# Mutating an antibody against a Xylella fastidiosa ATPase

An arginine stands on a helix of the target, with a lysine beside it and another arginine about a turn away on either side. This patch of positive charge belongs to an ATPase from Xylella fastidiosa, of which the sequence here may be one domain.

Target: MDELTGLKADLAQIVRLALAEQAEDVHLFAARLVRKYRGTEPELAEQVALLLRASPHRAGALLRR

Starting antibody Fv: VH: QVQLQQSGPELVKPGASVKMSCKASGYTSSSYAIGWVKQRTGQGLEWIGEILPYIGYAYYNEKFKDKATLTADKSSNTAYMQLSSLTSEDSAVYFCAREPLEEPDGMDYWGQGTTVTVSS VL: DIELTQSPASLSASVGETVTITCRASGNVKIYFAWYQQKQGKSPQLLVYKASNLADGVPSRFSGSGSGTQYSLKINSLQPEDFGSYYCQHNYGGDLLTFGGGTKLEIK

In silico complex, binder last:
């Protein structure tokens, strides 16, 4: 997967999920993207991780550990 | 009480396809990916890919992109892997395992494995 | 694209000995690193996550360490139930989680 192509595809998917009002899915997909991008886009990954940590969303179960 | 129950062993002919299952229970499946791992007899572990079962997105090791297809059924909490165009190299035990999404704890719970034997 | 080189491939040791298994990554995986134990005929089990945290139920004689490109699993005072295979894994970045080649720990 080309990272530039991958990032563009990932952005489109976030928008798709948000327009479908799938907030839990947006949270989960974004959590996966933190792992995907923490090596090549560390500042982006950190900003996304901070947003997820601050979210009151039901996917808060992802914070157990 | 977390369990990943895999489907039974498969004996198949070269060129065929096989579809195996991994049924999850004892946890909220929307918080985890399901990873798939290949192990040939006497060999190490190879990560095939993972699926986010709640949204249906799958990610593959490039080596397995043309071999494996990952799907999931949210209503039954079951993940599936189909292997196509089977050869003797595909004879292995295939494991599923749970992968946390936000706080990566590694693959913390594993299924018992599905043995695939490809023979004529 | 990060490869893991695990060593040794096999190791013989006696009950009561201390052994160390190492894993070198071809790139910096920071602490996103795990270790698994697999007993013969069984599924793998998570031992260590984030380089140094013991998974639930893992005895304290196991310890993980490392950072960057070099990681180790140490087993103090080997017990009979510790013999089996051990695998390292990184879960740093990208769409790929890679295992090391494994270490078979056998009774001497």
């Amino acid at each position: 997967m080309d990272e530039l192509t991958g990032l563009k595809a990932d952005l489109a998917q976030i928008v798709r999920l948000a327009l479908a009002e799938q907030a839990e899915d947006v949270h989960l997909f974004a959590a996966r993207l933190v792992r995907k991008y923490r090596g090549t886009e560390p500042e982006l990954a950190e900003q996304v991780a901070l947003l997820l940590r601050a979210s009151p969303h039901r996917a808060g179960a992802l914070l157990r550990r | 009480q977390v369990q990943l129950q895999q489907s039974g062993p498969e004996l198949v002919k070269p060129g065929a396809s096989v579809k195996m299952s991994c049924k999850a229970s004892g946890y909220t499946s929307s918080s985890y990916a399901i990873g798939w791992v290949k192990q040939r007899t006497g060999q190490g572990l190879e990560w095939i890919g993972e699926i986010l079962p709640y949204i249906g997105y799958a990610y593959y090791n490039e080596k397995f992109k043309d071999k494996a297809t990952l799907t999931a059924d949210k209503s039954s909490n079951t993940a599936y892997m189909q292997l196509s165009s089977l050869t003797s190299e595909d004879s292995a035990v295939y494991f599923c395992a749970r992968e946390p999404l936000e706080e990566p704890d590694g693959m913390d719970y594993w299924g018992q494995g599905t043995t695939v034997t490809v023979s004529s | 694209d990060i490869e893991l080189t695990q060593s040794p491939a096999s190791l013989s040791a006696s009950v009561g000995e201390t052994v160390t298994i190492t894993c070198r990554a071809s790139g910096n995986v920071k602490i996103y690193f795990a270790w698994y134990q697999q007993k013969q005929g069984k599924s793998p089990q998570l031992l260590v996550y984030k380089a140094s945290n013991l998974a639930d139920g893992v005895p304290s004689r196991f310890s993980g360490s490392g950072s960057g490109t070099q990681y180790s699993l140490k087993i103090n005072s080997l017990q009979p139930e510790d013999f089996g295979s051990y695998y390292c894994q990184h879960n740093y970045g990208g769409d790929l989680l890679t295992f090391g080649g494994g270490t078979k720990l056998e009774i001497k």

All structures and verdicts here come from prediction, and no affinity has been measured. Each trial mutates the best design so far, the incumbent, and is compared with it. Residues are numbered sequentially along each chain, without an antibody numbering scheme.

## Trial 1: heavy-chain Y57F, light-chain G93L

Heavy-chain Tyr57 in CDR-H2 loses its hydroxyl, and light-chain Gly93 in CDR-L3 gains a branched side chain. Their original contacts are unknown, because the starting antibody cannot be placed reliably on the target.

The pair is predicted to impair binding and is dropped. The mutant's placement is also uncertain, so contacts offer no explanation.

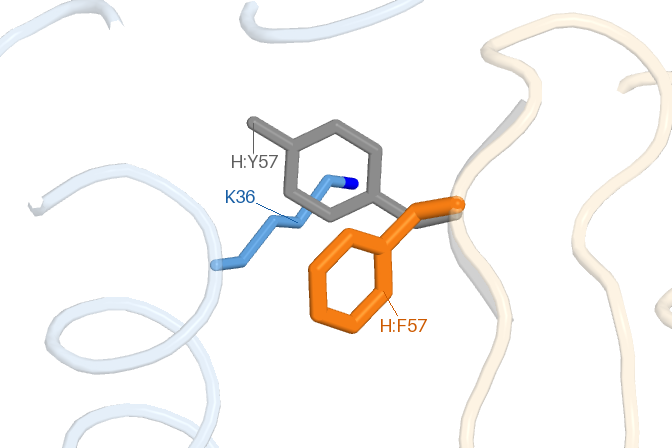
Heavy-chain Y57F near target Lys36, with the old binder laid onto the new pose; close-ups show old side chains in gray, new ones in orange and target residues in blue. The close-ups each come from a single predicted structure, whose polar contacts are dashed; the discussion ignores those that don't recur across predictions.

## Trial 2: heavy-chain P104I

Isoleucine replaces heavy-chain Pro104 in CDR-H3, another residue whose contacts cannot be assigned.

This mutation is predicted to improve binding, and the mutant becomes the incumbent. Ile104 has no consistent partner on the target. Removing proline's backbone constraint may let the loop take a more suitable shape.

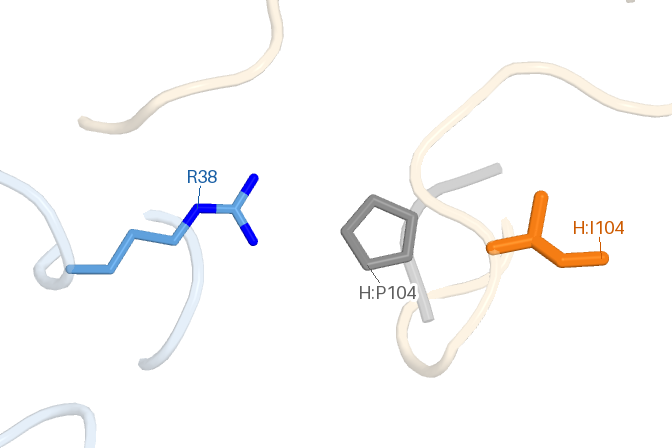
Heavy-chain P104I, shown with target Arg38.

## Trial 3: heavy-chain Y54S, light-chain Y32W and L96M

Heavy-chain Tyr54 rests against target Asp25, and light-chain Tyr32 in CDR-L1 against target Arg38. Light-chain Leu96 makes no lasting contact.

Together the mutations are predicted to improve binding, and all three are kept. Ser54 hydrogen-bonds to Asp25, Trp32 lies against Arg38, and Met96 stays uninvolved. Heavy-chain Ile55 also reaches target Leu28, while the backbone of light-chain Asp95 bonds to target Arg32. A small hydroxyl plausibly suits the carboxylate, and a broad ring the arginine, but their contributions cannot be separated.

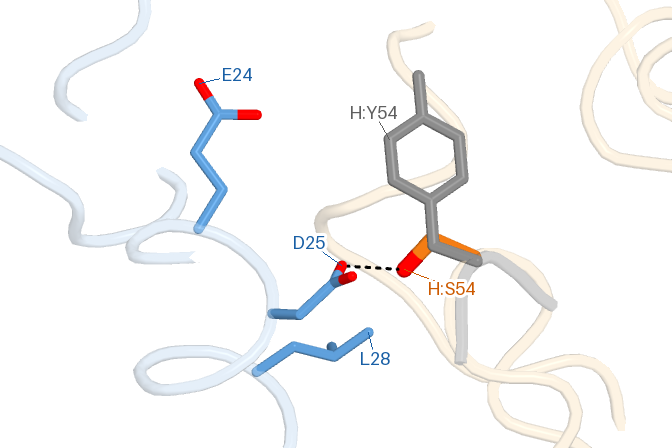
Heavy-chain Y54S, with target Glu24, Asp25 and Leu28.

## Trial 4: light-chain Y92L, G93D and L97I

Light-chain Tyr92 contacts target Gly39 and hydrogen-bonds to its backbone. Light-chain Gly93 grazes target Arg35 and Lys36, and Leu97 in the same loop brushes Arg35.

The incumbent stays, as these mutations are predicted to impair binding. Leu92 still meets Gly39 but lacks the hydrogen bond, while Asp93 and Ile97 make only glancing contact. Light-chain Asp95 trades its backbone bond to target Arg32 for a salt bridge. The lost hydrogen bonds may outweigh that gain.

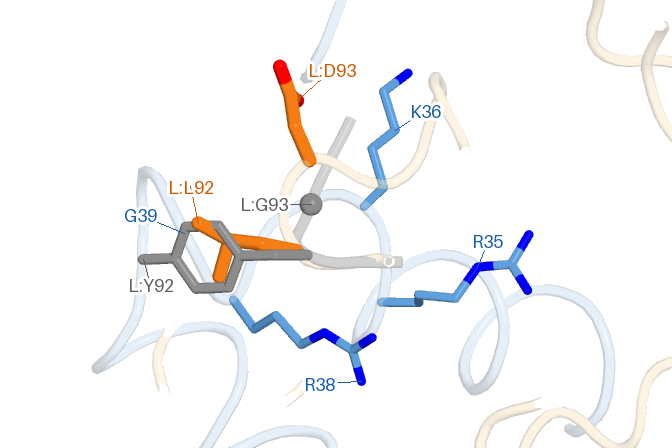
Light-chain Y92L and G93D, with target Arg35, Lys36, Arg38 and Gly39.

## Trial 5: heavy-chain S54G, light-chain G94N

Heavy-chain Ser54 hydrogen-bonds to target Asp25. The backbone of light-chain Gly94 bonds to target Arg32 and to the backbone of target Lys36.

The changes are predicted to impair binding and are discarded. All these bonds disappear, along with the one from light-chain Asp95's backbone to Arg32. Gly54 has no hydroxyl to offer, and Asn94 may disfavor a loop shape that glycine permits. Either could be responsible.

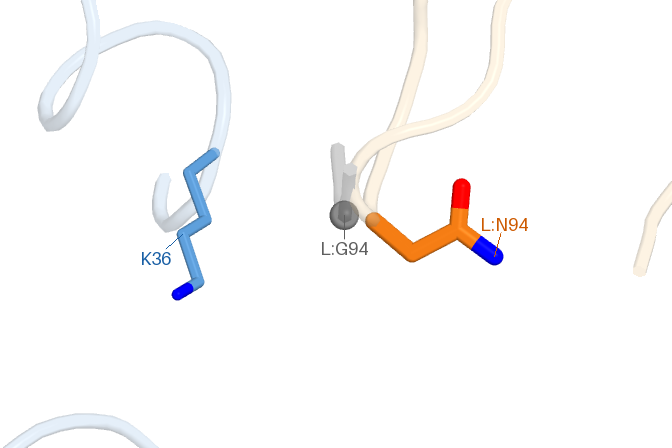
Light-chain G94N beside target Lys36.

## Trial 6: heavy-chain S30T

Heavy-chain Ser30 in CDR-H1 only skims target Glu24 and Leu28.

Predicted binding is essentially unchanged, so serine stays. Thr30 sits more closely against Glu24, but an extra methyl group at the rim seems to matter little.

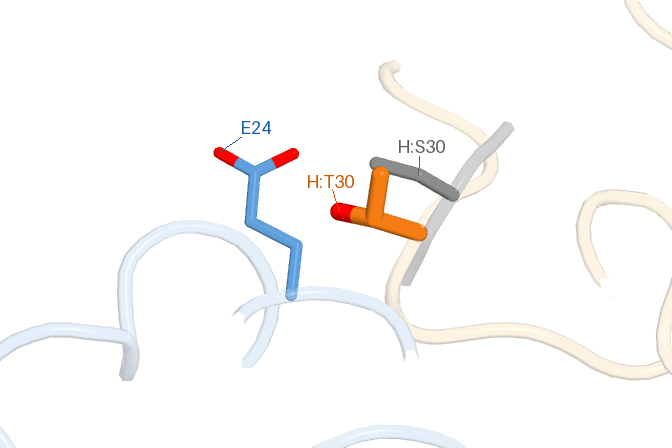
Heavy-chain S30T next to target Glu24.

## Trial 7: heavy-chain Y57W and E99W, light-chain G93E

Heavy-chain Tyr57 lies against target Gln13 and Phe29, and heavy-chain Glu99 forms a salt bridge with target Arg35. Light-chain Gly93 grazes Arg35 and Lys36 of the target.

The combination leaves predicted binding about level and is not adopted. Trp57 extends to target Leu17, Trp99 leans on Arg35 without a salt bridge, and Glu93 only brushes Lys36. Light-chain Asp95 gains a salt bridge to target Arg32, but heavy-chain Glu50 and Ile55 and light-chain Gly94 lose contacts. Gains and losses may cancel.

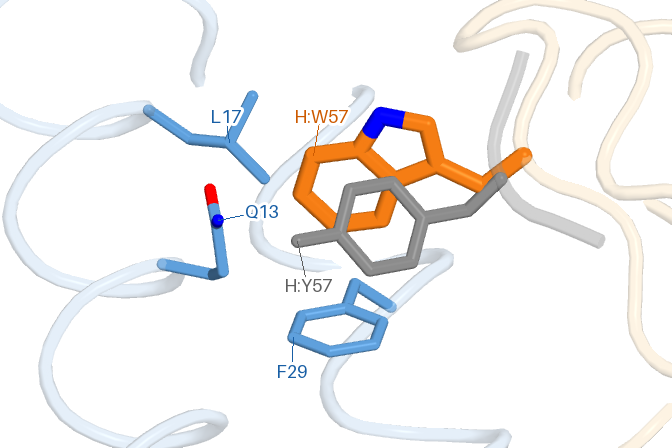
Heavy-chain Y57W, with target Gln13, Leu17 and Phe29.

## Trial 8: heavy-chain Y32L, L52Q and S54R

Heavy-chain Tyr32 lightly touches target Leu28. On the same chain, Leu52 nestles against target Leu28, Phe29 and Arg32, and Ser54 bonds to target Asp25.

This set is predicted to impair binding severely and is rejected. The antibody can no longer be placed with confidence. Polar glutamine on a largely hydrophobic patch is a plausible cause, though the other mutations may contribute.

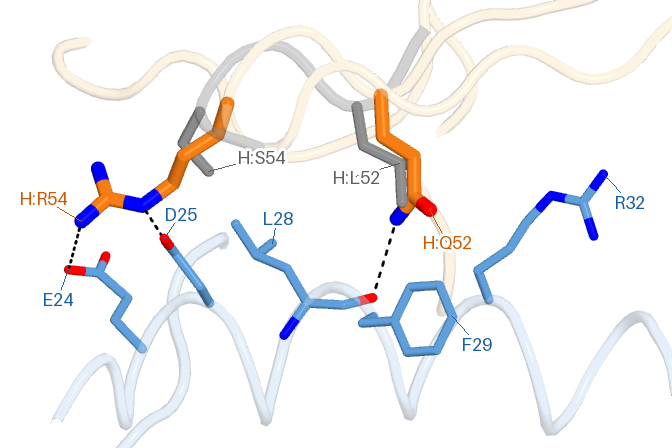
Heavy-chain L52Q and S54R, with target Glu24, Asp25, Leu28, Phe29 and Arg32.

## Trial 9: heavy-chain G106A, light-chain Y92M

Heavy-chain Gly106 in CDR-H3 has no regular target partner. Light-chain Tyr92 touches target Gly39 and bonds to its backbone.

The pair is predicted to improve binding and is carried forward. Ala106 remains off the target, while Met92 gives up Gly39 and bonds through its own backbone to target Arg38. Heavy-chain Asp105 gains a salt bridge with target Arg35, although heavy-chain Glu50 loses some packing against target Arg32. Alanine may steady the loop around Asp105, but neither mutation is tested alone.

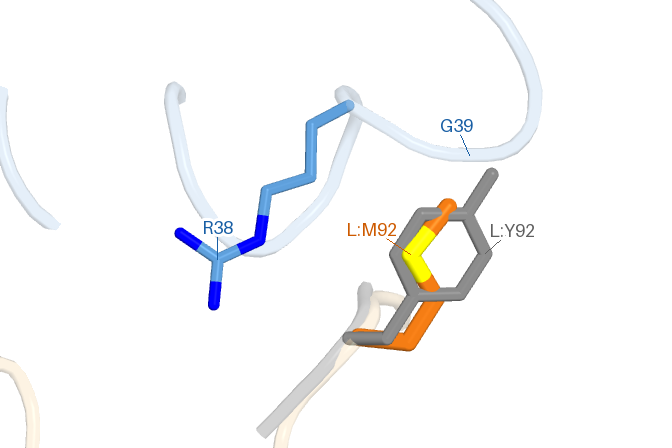
Light-chain Y92M, with target Arg38 and Gly39.

## Trial 10: heavy-chain S31Y and D105A

Heavy-chain Ser31 just reaches target His27 and Leu28, while heavy-chain Asp105 forms salt bridges with target Arg35 and Arg38.

No clear change in binding is predicted, and the incumbent stands. Tyr31 spreads over target Glu24, His27, Leu28 and His57, bonding to the His57 backbone. Ala105 loses the salt bridges, and the light chain gains packing but loses polar contacts. The tyrosine's added surface may offset those losses.

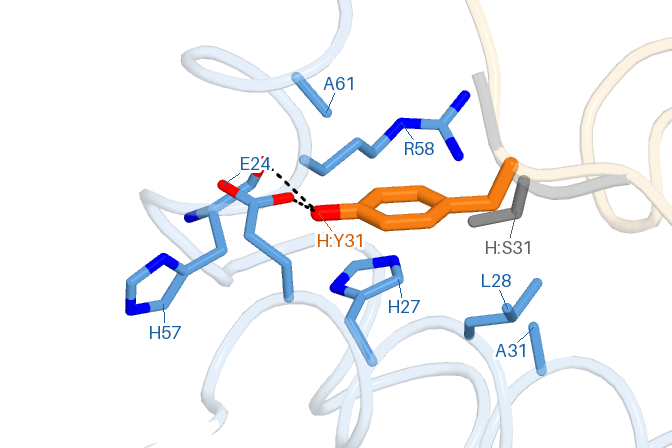
Heavy-chain S31Y, with target Glu24, His27, Leu28, Ala31, His57, Arg58 and Ala61.

## Trial 11: heavy-chain L52I

Heavy-chain Leu52, which contacts target Leu28, Phe29 and Arg32, becomes its isomer isoleucine.

The swap is predicted to impair binding sharply, so leucine stays. Ile52 keeps only Arg32. Elsewhere on the heavy chain, Ser54 loses target Asp25, Ile55 loses target Leu17, and Leu101 loses target Ala31. Hydrophobicity alone seems insufficient here: branching closer to the backbone probably spoils the fit and displaces neighboring residues.

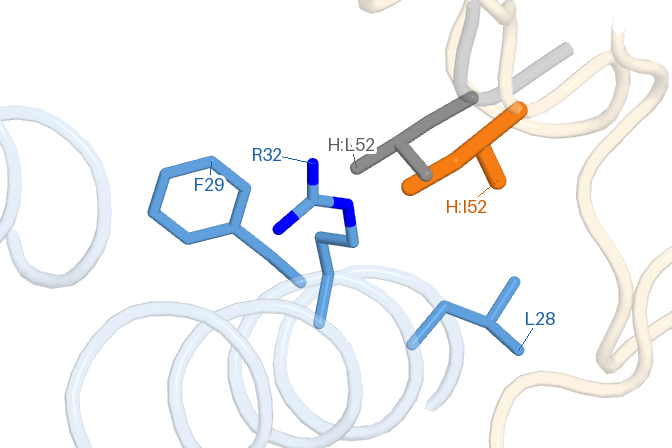
Heavy-chain L52I, with target Leu28, Phe29 and Arg32.

## Trial 12: heavy-chain S29F and S54R, light-chain M92Y

Heavy-chain Ser29 has no stable contact, heavy-chain Ser54 bonds to target Asp25, and the backbone of light-chain Met92 bonds to target Arg38.

These mutations are predicted to impair binding and are set aside. Phe29 of the heavy chain finds no partner, Arg54 forms a salt bridge with Asp25, and Tyr92 keeps the backbone bond while touching target Gly39. Target Leu28 exchanges heavy-chain Ile55 for heavy-chain Leu101. The contacts do not readily explain the decline, and a new salt bridge is no guarantee of progress.

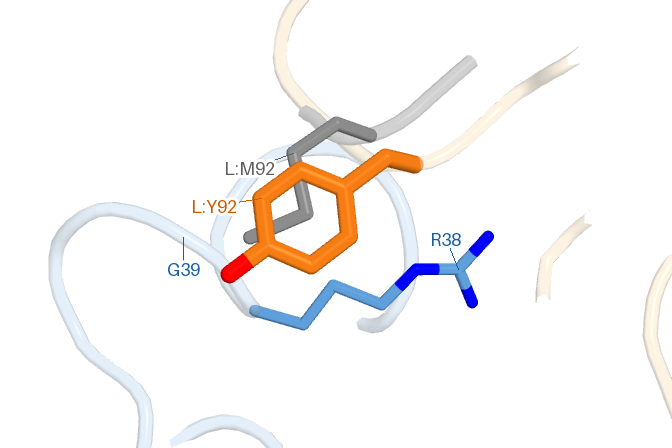
Light-chain M92Y, with target Arg38 and Gly39.

## Trial 13: heavy-chain D105A, light-chain W32N

Heavy-chain Asp105 pairs with target Arg35 and Arg38, and light-chain Trp32 lies against that same Arg38.

Together the mutations are predicted to impair binding heavily, and neither is kept. No reliable placement remains. Since D105A is tolerated alongside S31Y, the cause may be the missing tryptophan, or the loss of both these Arg38 partners without compensation.

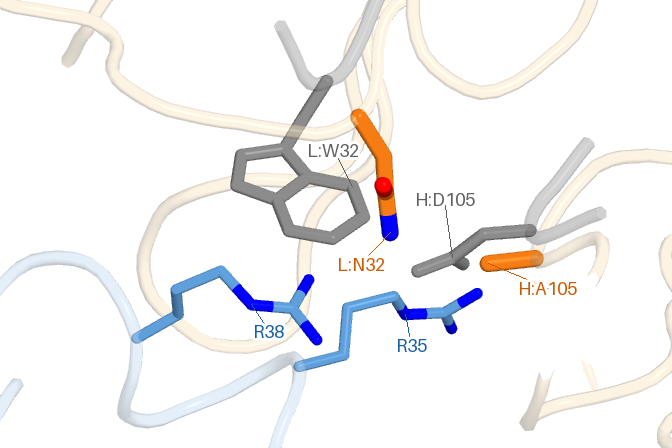
Heavy-chain D105A and light-chain W32N, with target Arg35 and Arg38.

## Trial 14: heavy-chain E102M

Heavy-chain Glu102 in CDR-H3 hydrogen-bonds to target His27 and rests against it and target Ala31.

Binding is predicted to hold roughly steady, so the incumbent remains. Met102 contacts target Ala31, Ala49 and Leu52, while light-chain Asn91, Met92 and Gly94 lose backbone bonds. Hydrophobic packing apparently compensates for the lost polar contacts.

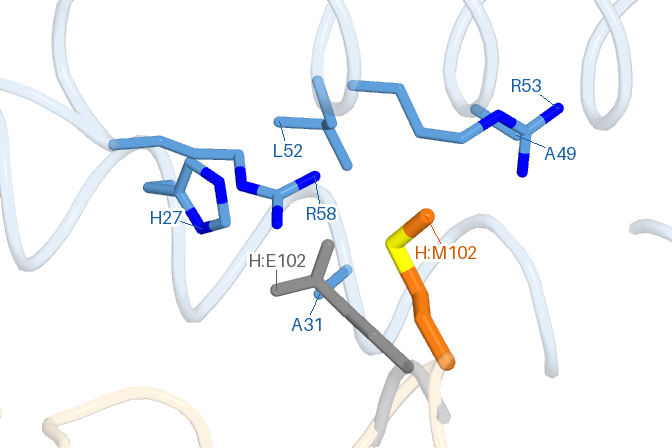
Heavy-chain E102M, with target His27, Ala31, Ala49, Leu52, Arg53 and Arg58.

## Trial 15: light-chain G93F and L97H

Light-chain Gly93 grazes target Arg35 and Lys36, and light-chain Leu97 brushes Arg35.

The pair is predicted to impair binding greatly and is rejected. Phe93 reaches target Gly39 and Thr40, and His97 bonds to Arg35. However, the backbone bond of light-chain Gly94 shifts from Lys36 to Arg35, light-chain Asn91 loses its packing against Arg35, and light-chain Asp95 loses its backbone bond to target Arg32. The new side chains probably pull CDR-L3 out of register.

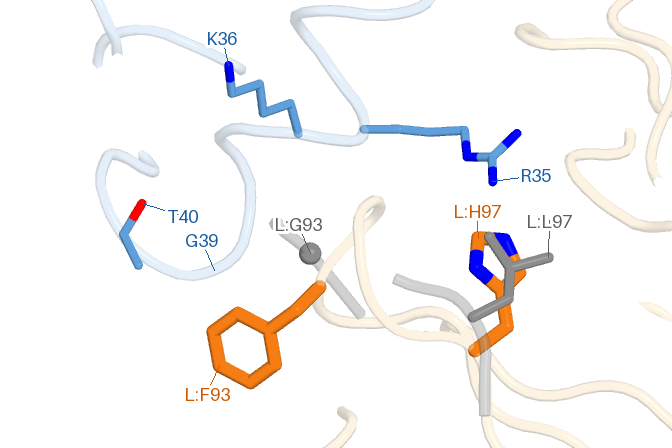
Light-chain G93F and L97H, with target Arg35, Lys36, Gly39 and Thr40.

## The resulting design

The best design comes from trial 9 and carries heavy-chain Y54S, P104I and G106A with light-chain Y32W, Y92M and L96M. It is predicted to bind far better than the start, with moderate confidence in the modelled interface.

Final sequence: VH: QVQLQQSGPELVKPGASVKMSCKASGYTSSSYAIGWVKQRTGQGLEWIGEILPSIGYAYYNEKFKDKATLTADKSSNTAYMQLSSLTSEDSAVYFCAREPLEEIDAMDYWGQGTTVTVSS VL: DIELTQSPASLSASVGETVTITCRASGNVKIWFAWYQQKQGKSPQLLVYKASNLADGVPSRFSGSGSGTQYSLKINSLQPEDFGSYYCQHNMGGDMLTFGGGTKLEIK

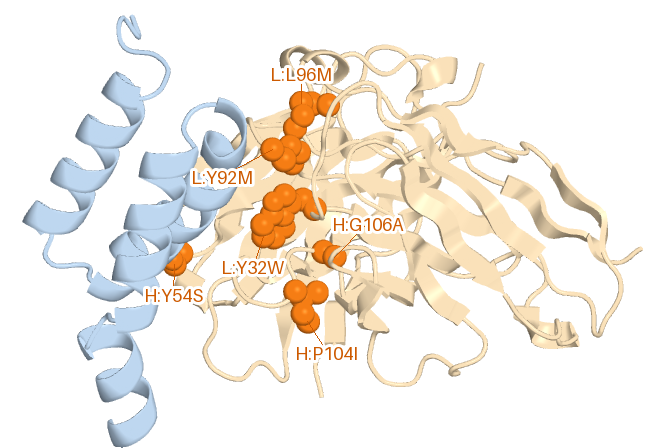
The final complex, with the target in pale blue, the binder in pale orange and side chains that differ from the start as orange spheres.

## What this target wants

The predictions favor a precise hydrophobic fit around target Leu28 and Phe29. Heavy-chain Leu52 has the clearest support, flanked by heavy-chain Ile55 and the aromatic Tyr57. Nearby, the small hydroxyl of heavy-chain Ser54 suits target Asp25, while heavy-chain Leu101 covers target Ala31 and Arg32.

At the target's basic patch, the favored design offers acids and a broad ring. Heavy-chain Glu50, Glu99 and Asp105 pair with the arginines at 32, 35 and 38, light-chain Asp95 pairs with Lys36, and light-chain Trp32 covers Arg38. Light-chain Asn91, Met92, Gly94 and Asp95 add backbone hydrogen bonds. Heavy-chain position 104 prefers isoleucine to proline, apparently through an indirect effect.

The predictions argue against isoleucine at heavy-chain 52. Less directly, because the evidence comes from combined mutations, they discourage glutamine there, arginine or glycine at heavy-chain 54, replacing the glycines at light-chain 93 and 94, and stripping target Arg38 of both its acid and its ring. A new contact is worth judging by what it costs the rest of the interface.